# Mutating a nanobody against a Clostridium MazG-like protein

The starting design was a 118-residue nanobody (VHH) modelled against a mostly helical surface of its target, a MazG-like family protein from Clostridium. It lay side-on, using its framework as well as its three binding loops, CDR1 to CDR3.

Target sequence, possibly a single domain: MENNQDLKIMVDDIEMLLDGILLSGVSVTLGGTLREVNRLAVSCDKFGLKEGASMLFKLEEALKMKRHSLNFDLDEVVKILAVLGSYVSLIKDKMKKL

Starting nanobody: QVQLQESGGGLVQAGGSLRLSCAGSGRPIDDYFVAWFRQAPGKEREFVSSINWNGGYIVYRDSVKGRFTIARDNAANAVYLQMNSLKPEDTAVYYCAAIDMDAFSLYWGQGTQVTVSS

Co-folded model of the target and the binder:
């Protein structure tokens, strides 16, 4: 019961993070975005959601490169967002079955 | 190996509508995550909308919510973007992207121009 609520909060937070990135057109890093990505990656890891954690850590690295480099890889970020969005959908489906 | 072709762009008056198509060839795109991006002159390519393989996860950027609708038709091997209540700010080249999540690969189309006159 409590673990399901904590999982739901984390999944909602991940969805909100992804939406925020997409709402900005993937071109702008909002203040605190990197900290939130890292926080959610660590949270996924603590919940044992290893694929989600891995993809969030990859997202963190890709967004850091945007802030520090002309080598921003839009294709990499878009692929990561597609995987994470699909992952969130799968987790939400599993939560419905509980 | 999948090839994408956008179509349906053109010149339209503000308040008008257009329907963009993203057609796949070479391979089915029915297992793909598909997204629309757009790029105005002098600006970065920006996200517009996306739809996952089964249509269960749809996202819109905030500025197009309520005006644009994304849908897929796997029998036609295509994804559509219905654009209503168009504004001059929507003027851009529109690109579709298909993501093969198993191969972790992305394919872009060539783009279709949308011009909205005031």
């Amino acid at each position: 019961m409590e673990n399901n609520q904590d999982l739901k909060i984390m999944v909602d937070d991940i969805e909100m993070l992804l939406d925020g990135i997409l709402l900005s057109g993937v071109s702008v890093t909002l203040g605190g975005t990197l900290r939130e990505v890292n926080r959610l990656a660590v949270s996924c890891d603590k919940f044992g959601l290893k694929e989600g954690a891995s993809m969030l850590f990859k997202l963190e690295e890709a967004l850091k490169m945007k802030r520090h480099s002309l080598n921003f890889d839009l294709d990499e970020v878009v692929k990561i967002l597609a995987v994470l969005g699909s992952y969130v959908s799968l987790i939400k489906d599993k939560m419905k079955k509980l | 190996q999948v090839q994408l072709q956008e179509s349906g762009g053109g010149l339209v008056q503000a308040g008008g509508s257009l329907r963009l198509s993203c057609a796949g060839s070479g391979r089915p795109i029915d297992d793909y995550f598909v997204a629309w991006f757009r790029q105005a002159p002098g600006k970065e390519r920006e996200f517009v909308s996306s739809i996952n393989w089964n249509g269960g996860y749809i996202v819109y950027r905030d500025s197009v919510k309520g005006r644009f609708t994304i849908a897929r038709d796997n029998a036609a091997n295509a994804v559509y973007l219905q654009m209503n209540s168009l504004k001059p700010e929507d003027t851009a080249v529109y690109y579709c992207a298909a993501i093969d999540m198993d191969a972790f690969s992305l394919y872009w189309g060539q783009g279709t121009q949308v011009t909205v006159s005031s």

Residues are numbered sequentially along each chain, without an antibody numbering scheme. The nanobody's CDR3 residues Ile99, Met101, Phe104 and Leu106 covered the target helix from Asp75 to Ser86, with CDR1's Phe33 alongside. In CDR2, Trp53 and Tyr57 met target Ser86 and Gly85. Framework Phe37 and Phe47 rested on target Val78 and Leu22, respectively, while framework Glu44 formed a salt bridge with target Lys66.

However believable they look, all the structures and binding effects here were computed, not measured. Each step mutated the parent sequence, meaning the best nanobody so far, and was compared with it.

## Step 1: Asn52Trp

Tryptophan in place of Asn52, in CDR2, was predicted to diminish binding sharply. The asparagine had only grazed target Ser86, whereas the indole ring lay against Gly85. Glycine leaves a flat patch that can suit a ring, so this contact did not explain the loss. The parent sequence was kept.

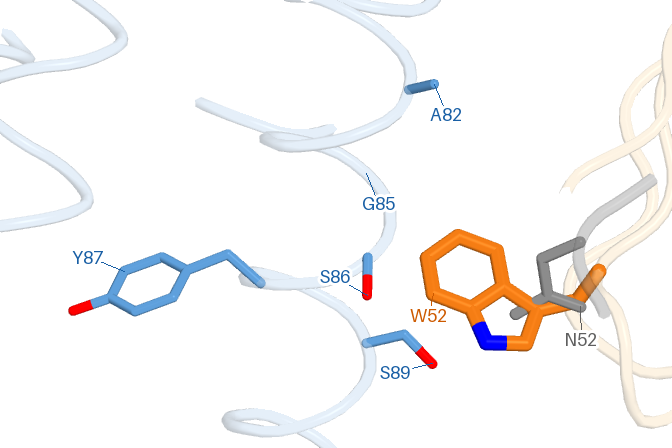
Tryptophan in place of Asn52 near target Gly85 and Ser86, with the old side chain gray, the new one orange and target residues blue. Dashes in these pictures mark polar contacts in a single prediction; only those that persist from model to model count as bonds in the text.

## Step 2: Asn52Phe and Tyr57Thr

With phenylalanine in place of Asn52 and threonine in place of Tyr57, predicted affinity decreased. Phe52 covered target Gly85 and Ser86, but the short Thr57 left Gly85 and only brushed Ser89. Nanobody Ile99 also lost target Val78. The new ring may not have repaid these losses, and the pair was dropped.

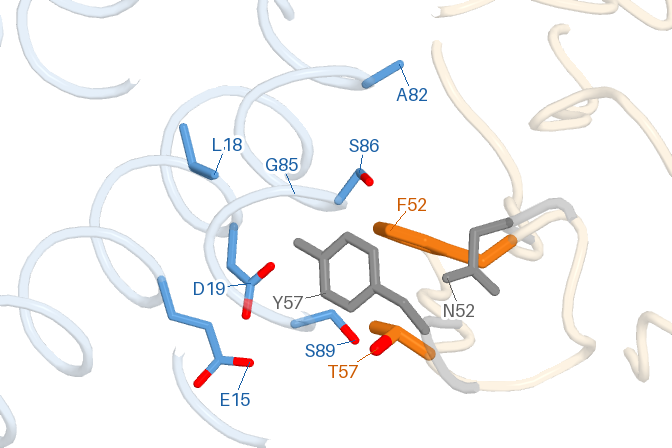
Phenylalanine in place of Asn52 and threonine in place of Tyr57, near target Gly85, Ser86 and Ser89.

## Step 3: Phe104Trp and Ser105Glu

Tryptophan in place of Phe104 and glutamate in place of Ser105, both in CDR3, made the modelled interface deteriorate. Trp104 kept the phenylalanine's contacts, reached target Ile80 and hydrogen-bonded to Glu76. Glu105, like the serine, scarcely met target Lys79. Nanobody Met101 lost target Ser86, hinting that the loop had adjusted unfavorably. Neither mutation was kept.

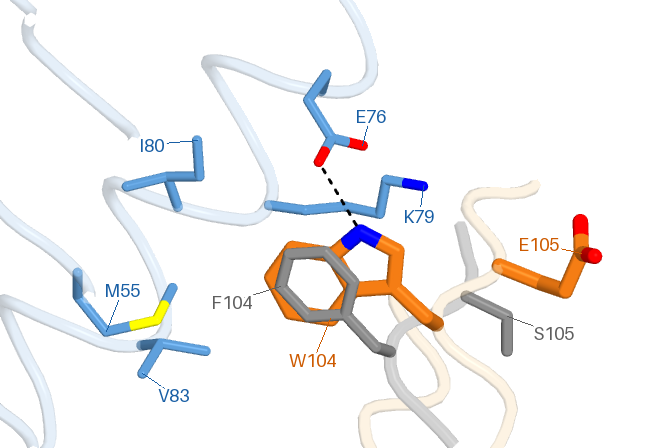
Tryptophan in place of Phe104 and glutamate in place of Ser105, near target Met55, Glu76, Lys79 and Ile80.

## Step 4: Tyr57Glu and Met101Arg

Predicted affinity decreased steeply with glutamate in place of Tyr57 and arginine in place of Met101. No reliable pose emerged, and the pair was discarded. Tyr57 had sat on target Gly85, near acidic Glu15 and Asp19, and Met101 on target Ala82, Val83 and Ser86. Charge repulsion at the first site or a buried charge at the second could have been responsible.

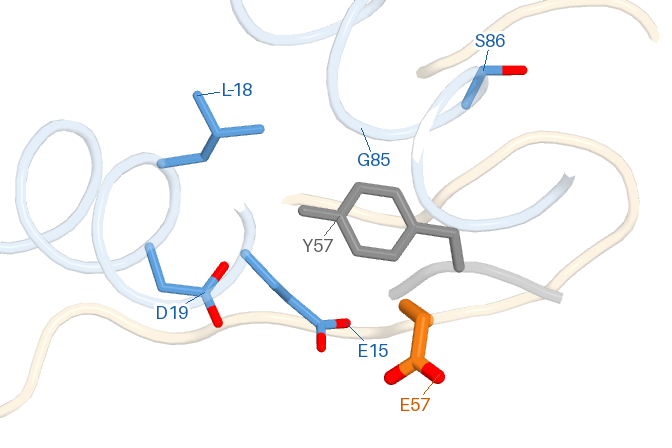
Glutamate in place of Tyr57, near target Glu15, Asp19 and Gly85.

## Step 5: Asn52Gly and Tyr57Glu

Glycine in place of Asn52, together with glutamate in place of Tyr57, was predicted to diminish binding. Gly52 made no lasting contact, and Glu57 traded packing on target Gly85 for a position near Glu15, where like charges probably repelled. Framework Asp62 also lost target Leu23. The parent sequence stood.

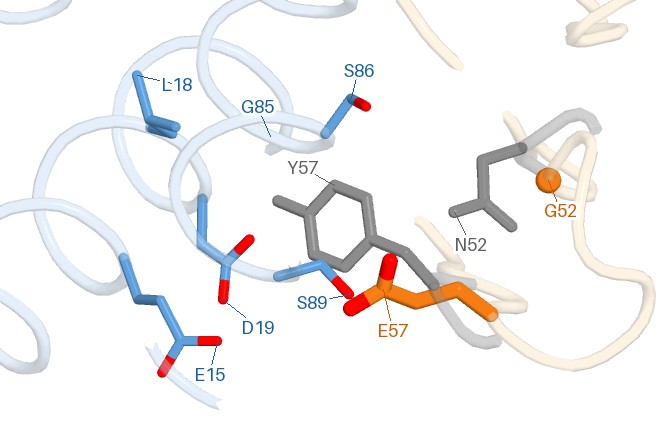
Glycine in place of Asn52 and glutamate in place of Tyr57, near target Glu15, Asp19 and Ser86.

## Step 6: Tyr57Asn and Leu106Arg

The modelled interface deteriorated severely with asparagine in place of Tyr57 and arginine in place of Leu106. The complex could not be placed with confidence, so any explanation is tentative. The pair removed the ring on target Gly85 and put a positive charge where leucine had fitted against target Asp75, Val78 and Lys79. Both were set aside.

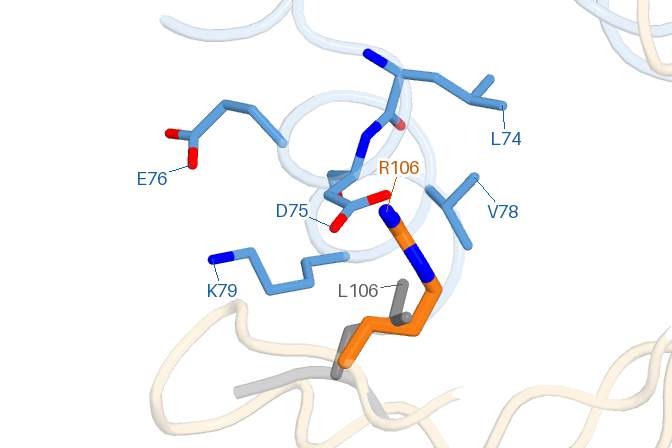
Arginine in place of Leu106, overlaid on the parent's pose near target Asp75, Val78 and Lys79.

## Step 7: Phe33Leu and Ile99Arg

Leucine in place of Phe33 and arginine in place of Ile99 brought a large decrease in predicted affinity. No dependable pose was found, and neither was retained. Phe33 had covered target Ala82, and Ile99 target Val78 and Lys79. Arginine plausibly suited this largely nonpolar, lysine-flanked spot poorly, though losing the ring may also have mattered.

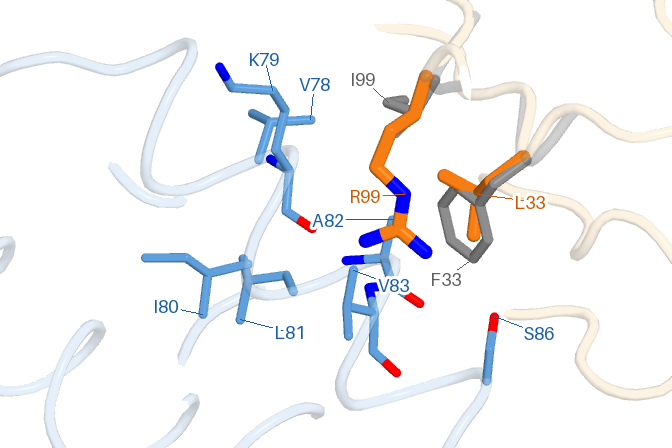
Leucine in place of Phe33 and arginine in place of Ile99, overlaid on the parent's pose near target Val78, Lys79 and Ala82.

## Step 8: Asn52Trp and Ile99Val

Tryptophan in place of Asn52, combined with valine in place of Ile99, was predicted to boost binding. Where asparagine had hardly made contact, Trp52 spread across target Ala82, Gly85 and Ser86 and hydrogen-bonded to Ala82's backbone. Val99 kept target Lys79 but exchanged Val78 for Ala82. Nanobody Trp53, Asn54 and Tyr57 gained hydrogen bonds to target Ser86, Ser89 and Asp19, respectively, while Phe104 lost its backbone bond to target Lys79.

The same tryptophan had fared badly alone in step 1, so its effect depended on position 99. Perhaps the smaller valine let the nanobody settle and seat the ring, although valine was not tried alone. This variant became the parent sequence.

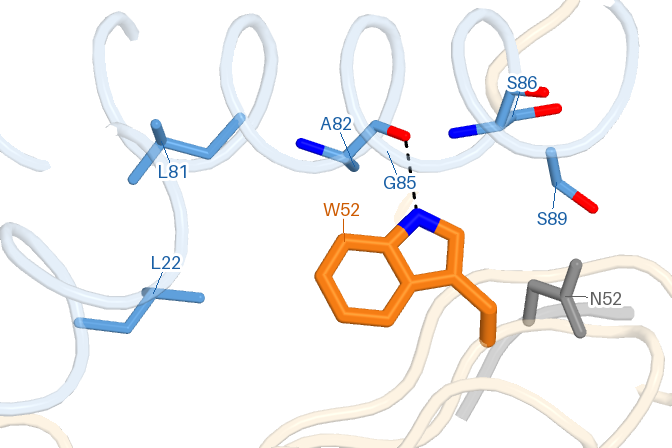
Tryptophan in place of Asn52, near target Ala82, Gly85 and Ser86.

## Step 9: Tyr57Arg and Met101Val

Arginine in place of Tyr57 and valine in place of Met101 left predicted affinity essentially unchanged. Arg57 replaced the hydrogen bond to target Asp19 with salt bridges to Glu15 and Asp19, and Val101 kept methionine's partners. Possibly offsetting the new charge pairing, nanobody Trp52 and Trp53 lost their hydrogen bonds and Val59 left target Leu22. The parent sequence stayed.

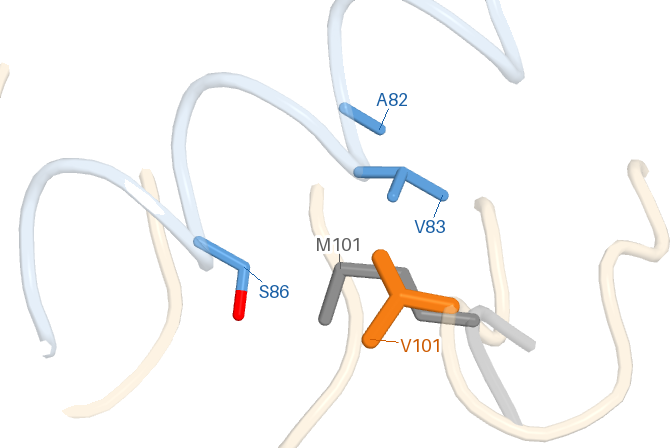
Valine in place of Met101, near target Ala82, Val83 and Ser86.

## Step 10: Phe33Arg and Val99Trp

Arginine in place of Phe33 and tryptophan in place of Val99 were predicted to diminish binding greatly. The model offered no trustworthy pose, and the pair was abandoned. Both original residues had touched target Ala82, so added charge or bulk there may have prevented a close approach.

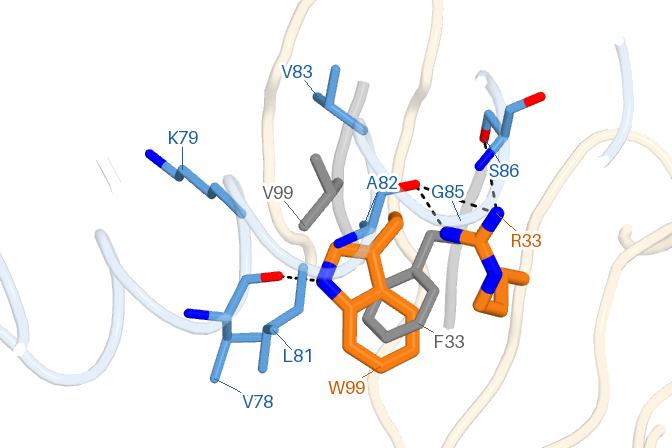
Arginine in place of Phe33 and tryptophan in place of Val99, near target Lys79 and Ala82.

## Step 11: Val59Arg and Phe104Gln

With arginine in place of Val59 and glutamine in place of Phe104, the modelled interface held about level. Arg59, in CDR2, kept target Leu22 and added salt bridges to Glu15 and Asp19, although nanobody Tyr57 lost its bond to Asp19. Gln104 retained target Val83 but gave up Glu76, Lys79 and Ile80. Gains and losses may have cancelled, and neither mutation was adopted.

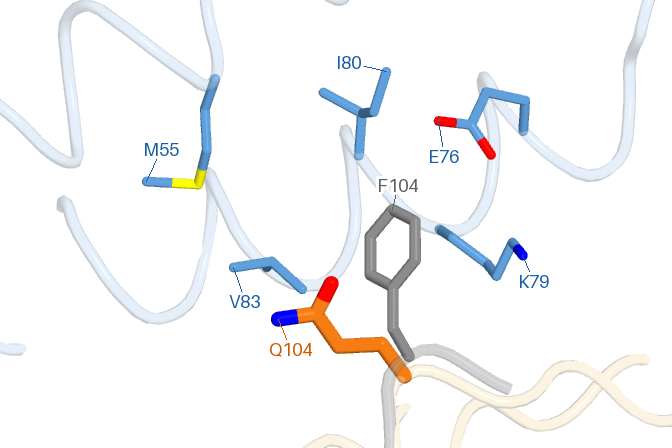
Glutamine in place of Phe104, near target Glu76, Lys79, Ile80 and Val83.

## Step 12: Trp53Pro

Predicted affinity increased with proline in place of Trp53. The tryptophan's hydrogen bond to target Ser86 disappeared, proline made no stable contact, and nanobody Asn54 lost its bond to target Ser89. The contacts therefore did not explain the gain. Proline restricts the backbone and may have steadied CDR2 beside Trp52. The mutation joined the parent sequence.

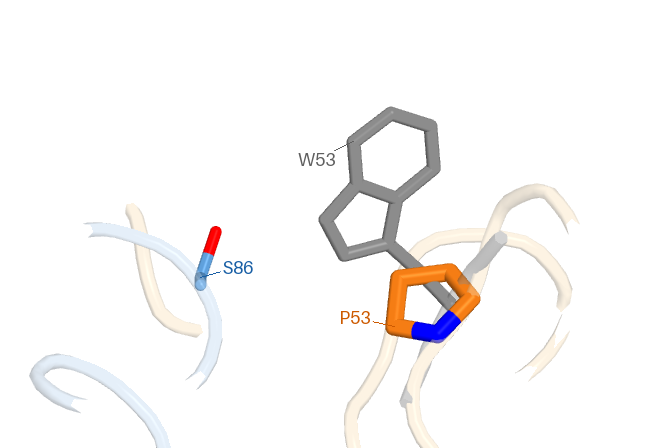
Proline in place of Trp53, near target Ser86.

## Step 13: Asp30Ser and Asn54Pro

Serine in place of Asp30, in CDR1, and proline in place of Asn54, in CDR2, made little difference to predicted affinity. Neither position engaged the target consistently before or after, which probably explains the tolerance. Framework Arg61 gained contact with target Leu23, but the pair was not carried forward.

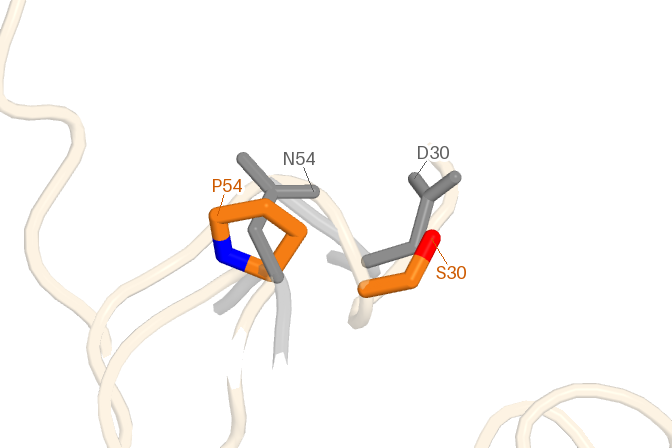
Serine in place of Asp30 and proline in place of Asn54, with no target residue close enough to draw.

## Step 14: Val99Phe and Ser105Pro

The modelled interface deteriorated with phenylalanine in place of Val99 and proline in place of Ser105. Phe99 added target Val83 to valine's contacts, while Pro105 lost serine's faint touch on target Lys79. Nanobody Phe104 came away from target Glu76, Lys79 and Ile80. Either crowding by the ring or proline's rigidity could have displaced it, and both were dropped.

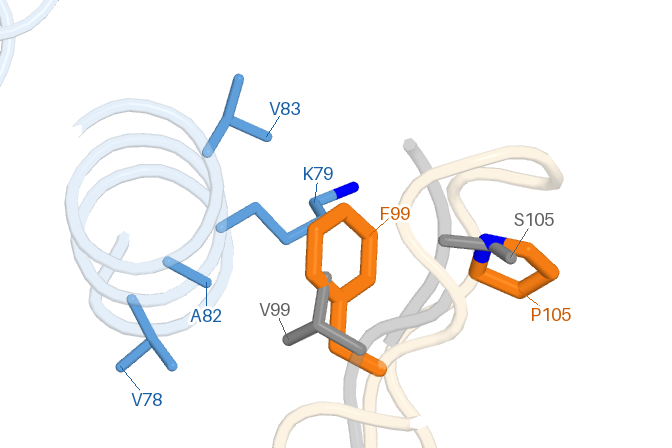
Phenylalanine in place of Val99 and proline in place of Ser105, near target Lys79, Ala82 and Val83.

## Step 15: Leu106His

Histidine in place of Leu106 was predicted to diminish binding. Both side chains met target Asp75, Val78 and Lys79, so the difference presumably lay in the quality of packing. A flat, polar imidazole may fit valine and the lysine's hydrocarbon stem less well. Leucine stayed.

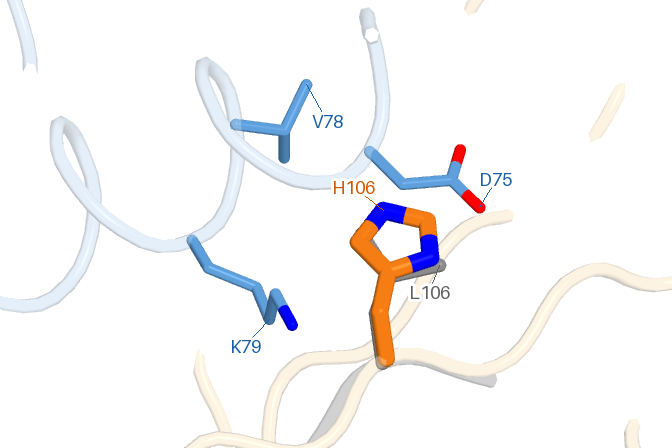
Histidine in place of Leu106, near target Asp75, Val78 and Lys79.

## Step 16: Met101Val

Valine in place of Met101 left predicted affinity much as it was. The shorter side chain held target Ala82 and Val83 but no longer reached Ser86, suggesting that the nonpolar contacts were the more useful ones. Methionine was retained.

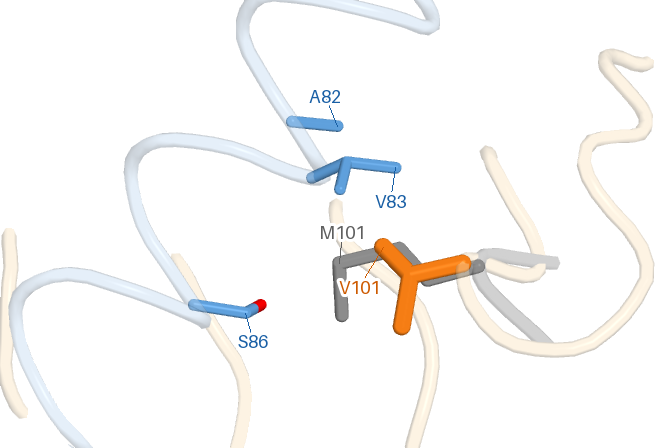
Valine in place of Met101, near target Ala82, Val83 and Ser86.

## Step 17: Ser105Glu

With glutamate in place of Ser105, the modelled interface neither improved nor deteriorated appreciably. Both residues only skimmed target Lys79, and no salt bridge formed. This pointed toward Trp104 as the liability in step 3, though the parent sequence had since changed. Serine remained.

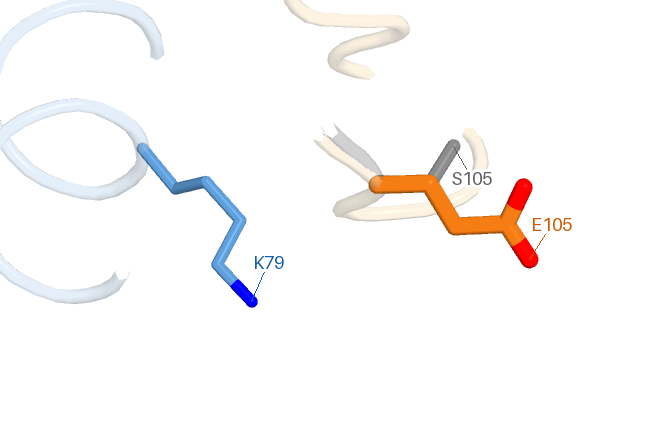
Glutamate in place of Ser105, near target Lys79.

## Step 18: Trp52Tyr and Val99Thr

Tyrosine in place of Trp52 and threonine in place of Val99 decreased predicted affinity. Tyr52 preserved the packing and hydrogen-bonded to the target backbone at Leu81 as well as Ala82. Thr99 kept target Lys79 and Ala82. The contacts gave no clear cause, but a smaller ring or a partly buried threonine hydroxyl could have been costly. Neither was kept.

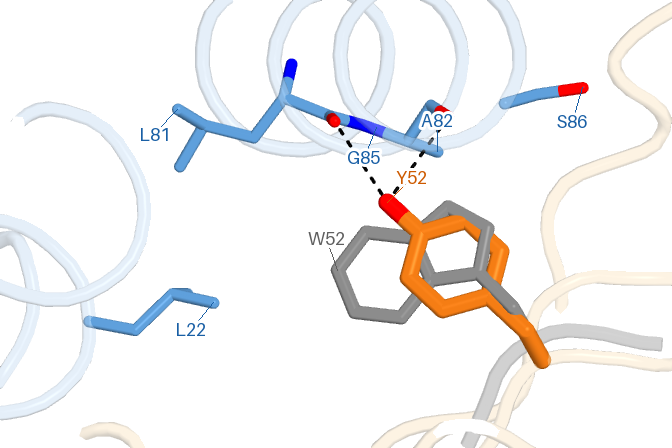
Tyrosine in place of Trp52, near target Leu81, Ala82, Gly85 and Ser86.

## Step 19: Trp52Ala and Phe104Ile

Alanine in place of Trp52 and isoleucine in place of Phe104 were predicted to diminish binding drastically. Ala52 lost the hydrogen bond and merely grazed the helix, while Ile104 held only target Lys79 and Val83. The pose shifted, and framework Phe47 left target Gly25 and Val26. Removing both rings probably loosened the whole interface, and the pair was discarded.

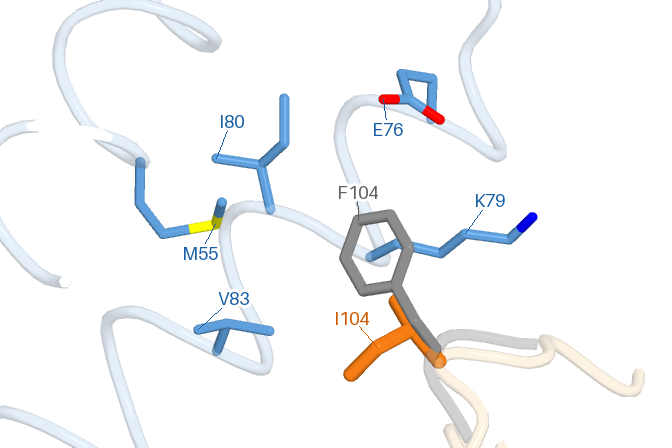
Isoleucine in place of Phe104, near target Met55, Lys79, Ile80 and Val83.

## The final design

The best design came from step 12 and carried tryptophan in place of Asn52, proline in place of Trp53 and valine in place of Ile99. Its predicted affinity was far above that of the starting design, and its interface was modelled with confidence.

Final nanobody: QVQLQESGGGLVQAGGSLRLSCAGSGRPIDDYFVAWFRQAPGKEREFVSSIWPNGGYIVYRDSVKGRFTIARDNAANAVYLQMNSLKPEDTAVYYCAAVDMDAFSLYWGQGTQVTVSS

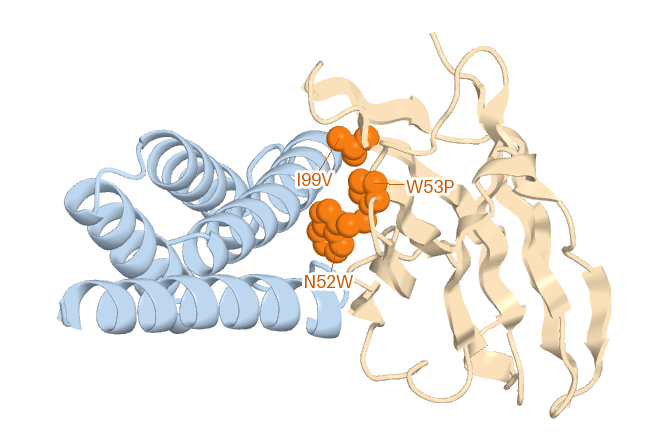
The whole final complex, with the target pale blue, the nanobody pale orange and the side chains that differ from the start as orange spheres.

## What this target wants from a binder

The predictions favored close, mostly nonpolar coverage of the target helix from Asp75 to Ser86. On the nanobody, that meant tryptophan at 52, bonded to target Ala82's backbone and paired with a small valine at 99, plus proline at 53. Methionine or valine served at 101, and leucine was preferred to histidine at 106. Phe33 covered target Ala82, and Phe104 spanned target Met55, Ile80 and Val83, although glutamine at 104 was tolerated alongside Arg59.

The framework contacts were never mutated, so their importance was untested. Phe37 met target Leu74 and Val78, Phe47 met target Leu22, Gly25 and Val26, Trp108 hydrogen-bonded to target Asp75, and Glu44 paired with target Lys66.

Near target Glu15 and Asp19, the models accepted tyrosine at nanobody position 57, or arginine at 57 or 59 with no net gain in the pairs tried. They disfavored variants with glutamate at 57, large residues at 99, arginine at 33, 101 or 106, or both rings removed from 52 and 104. Those warnings all came from paired mutations, so they marked risks without proving individual causes.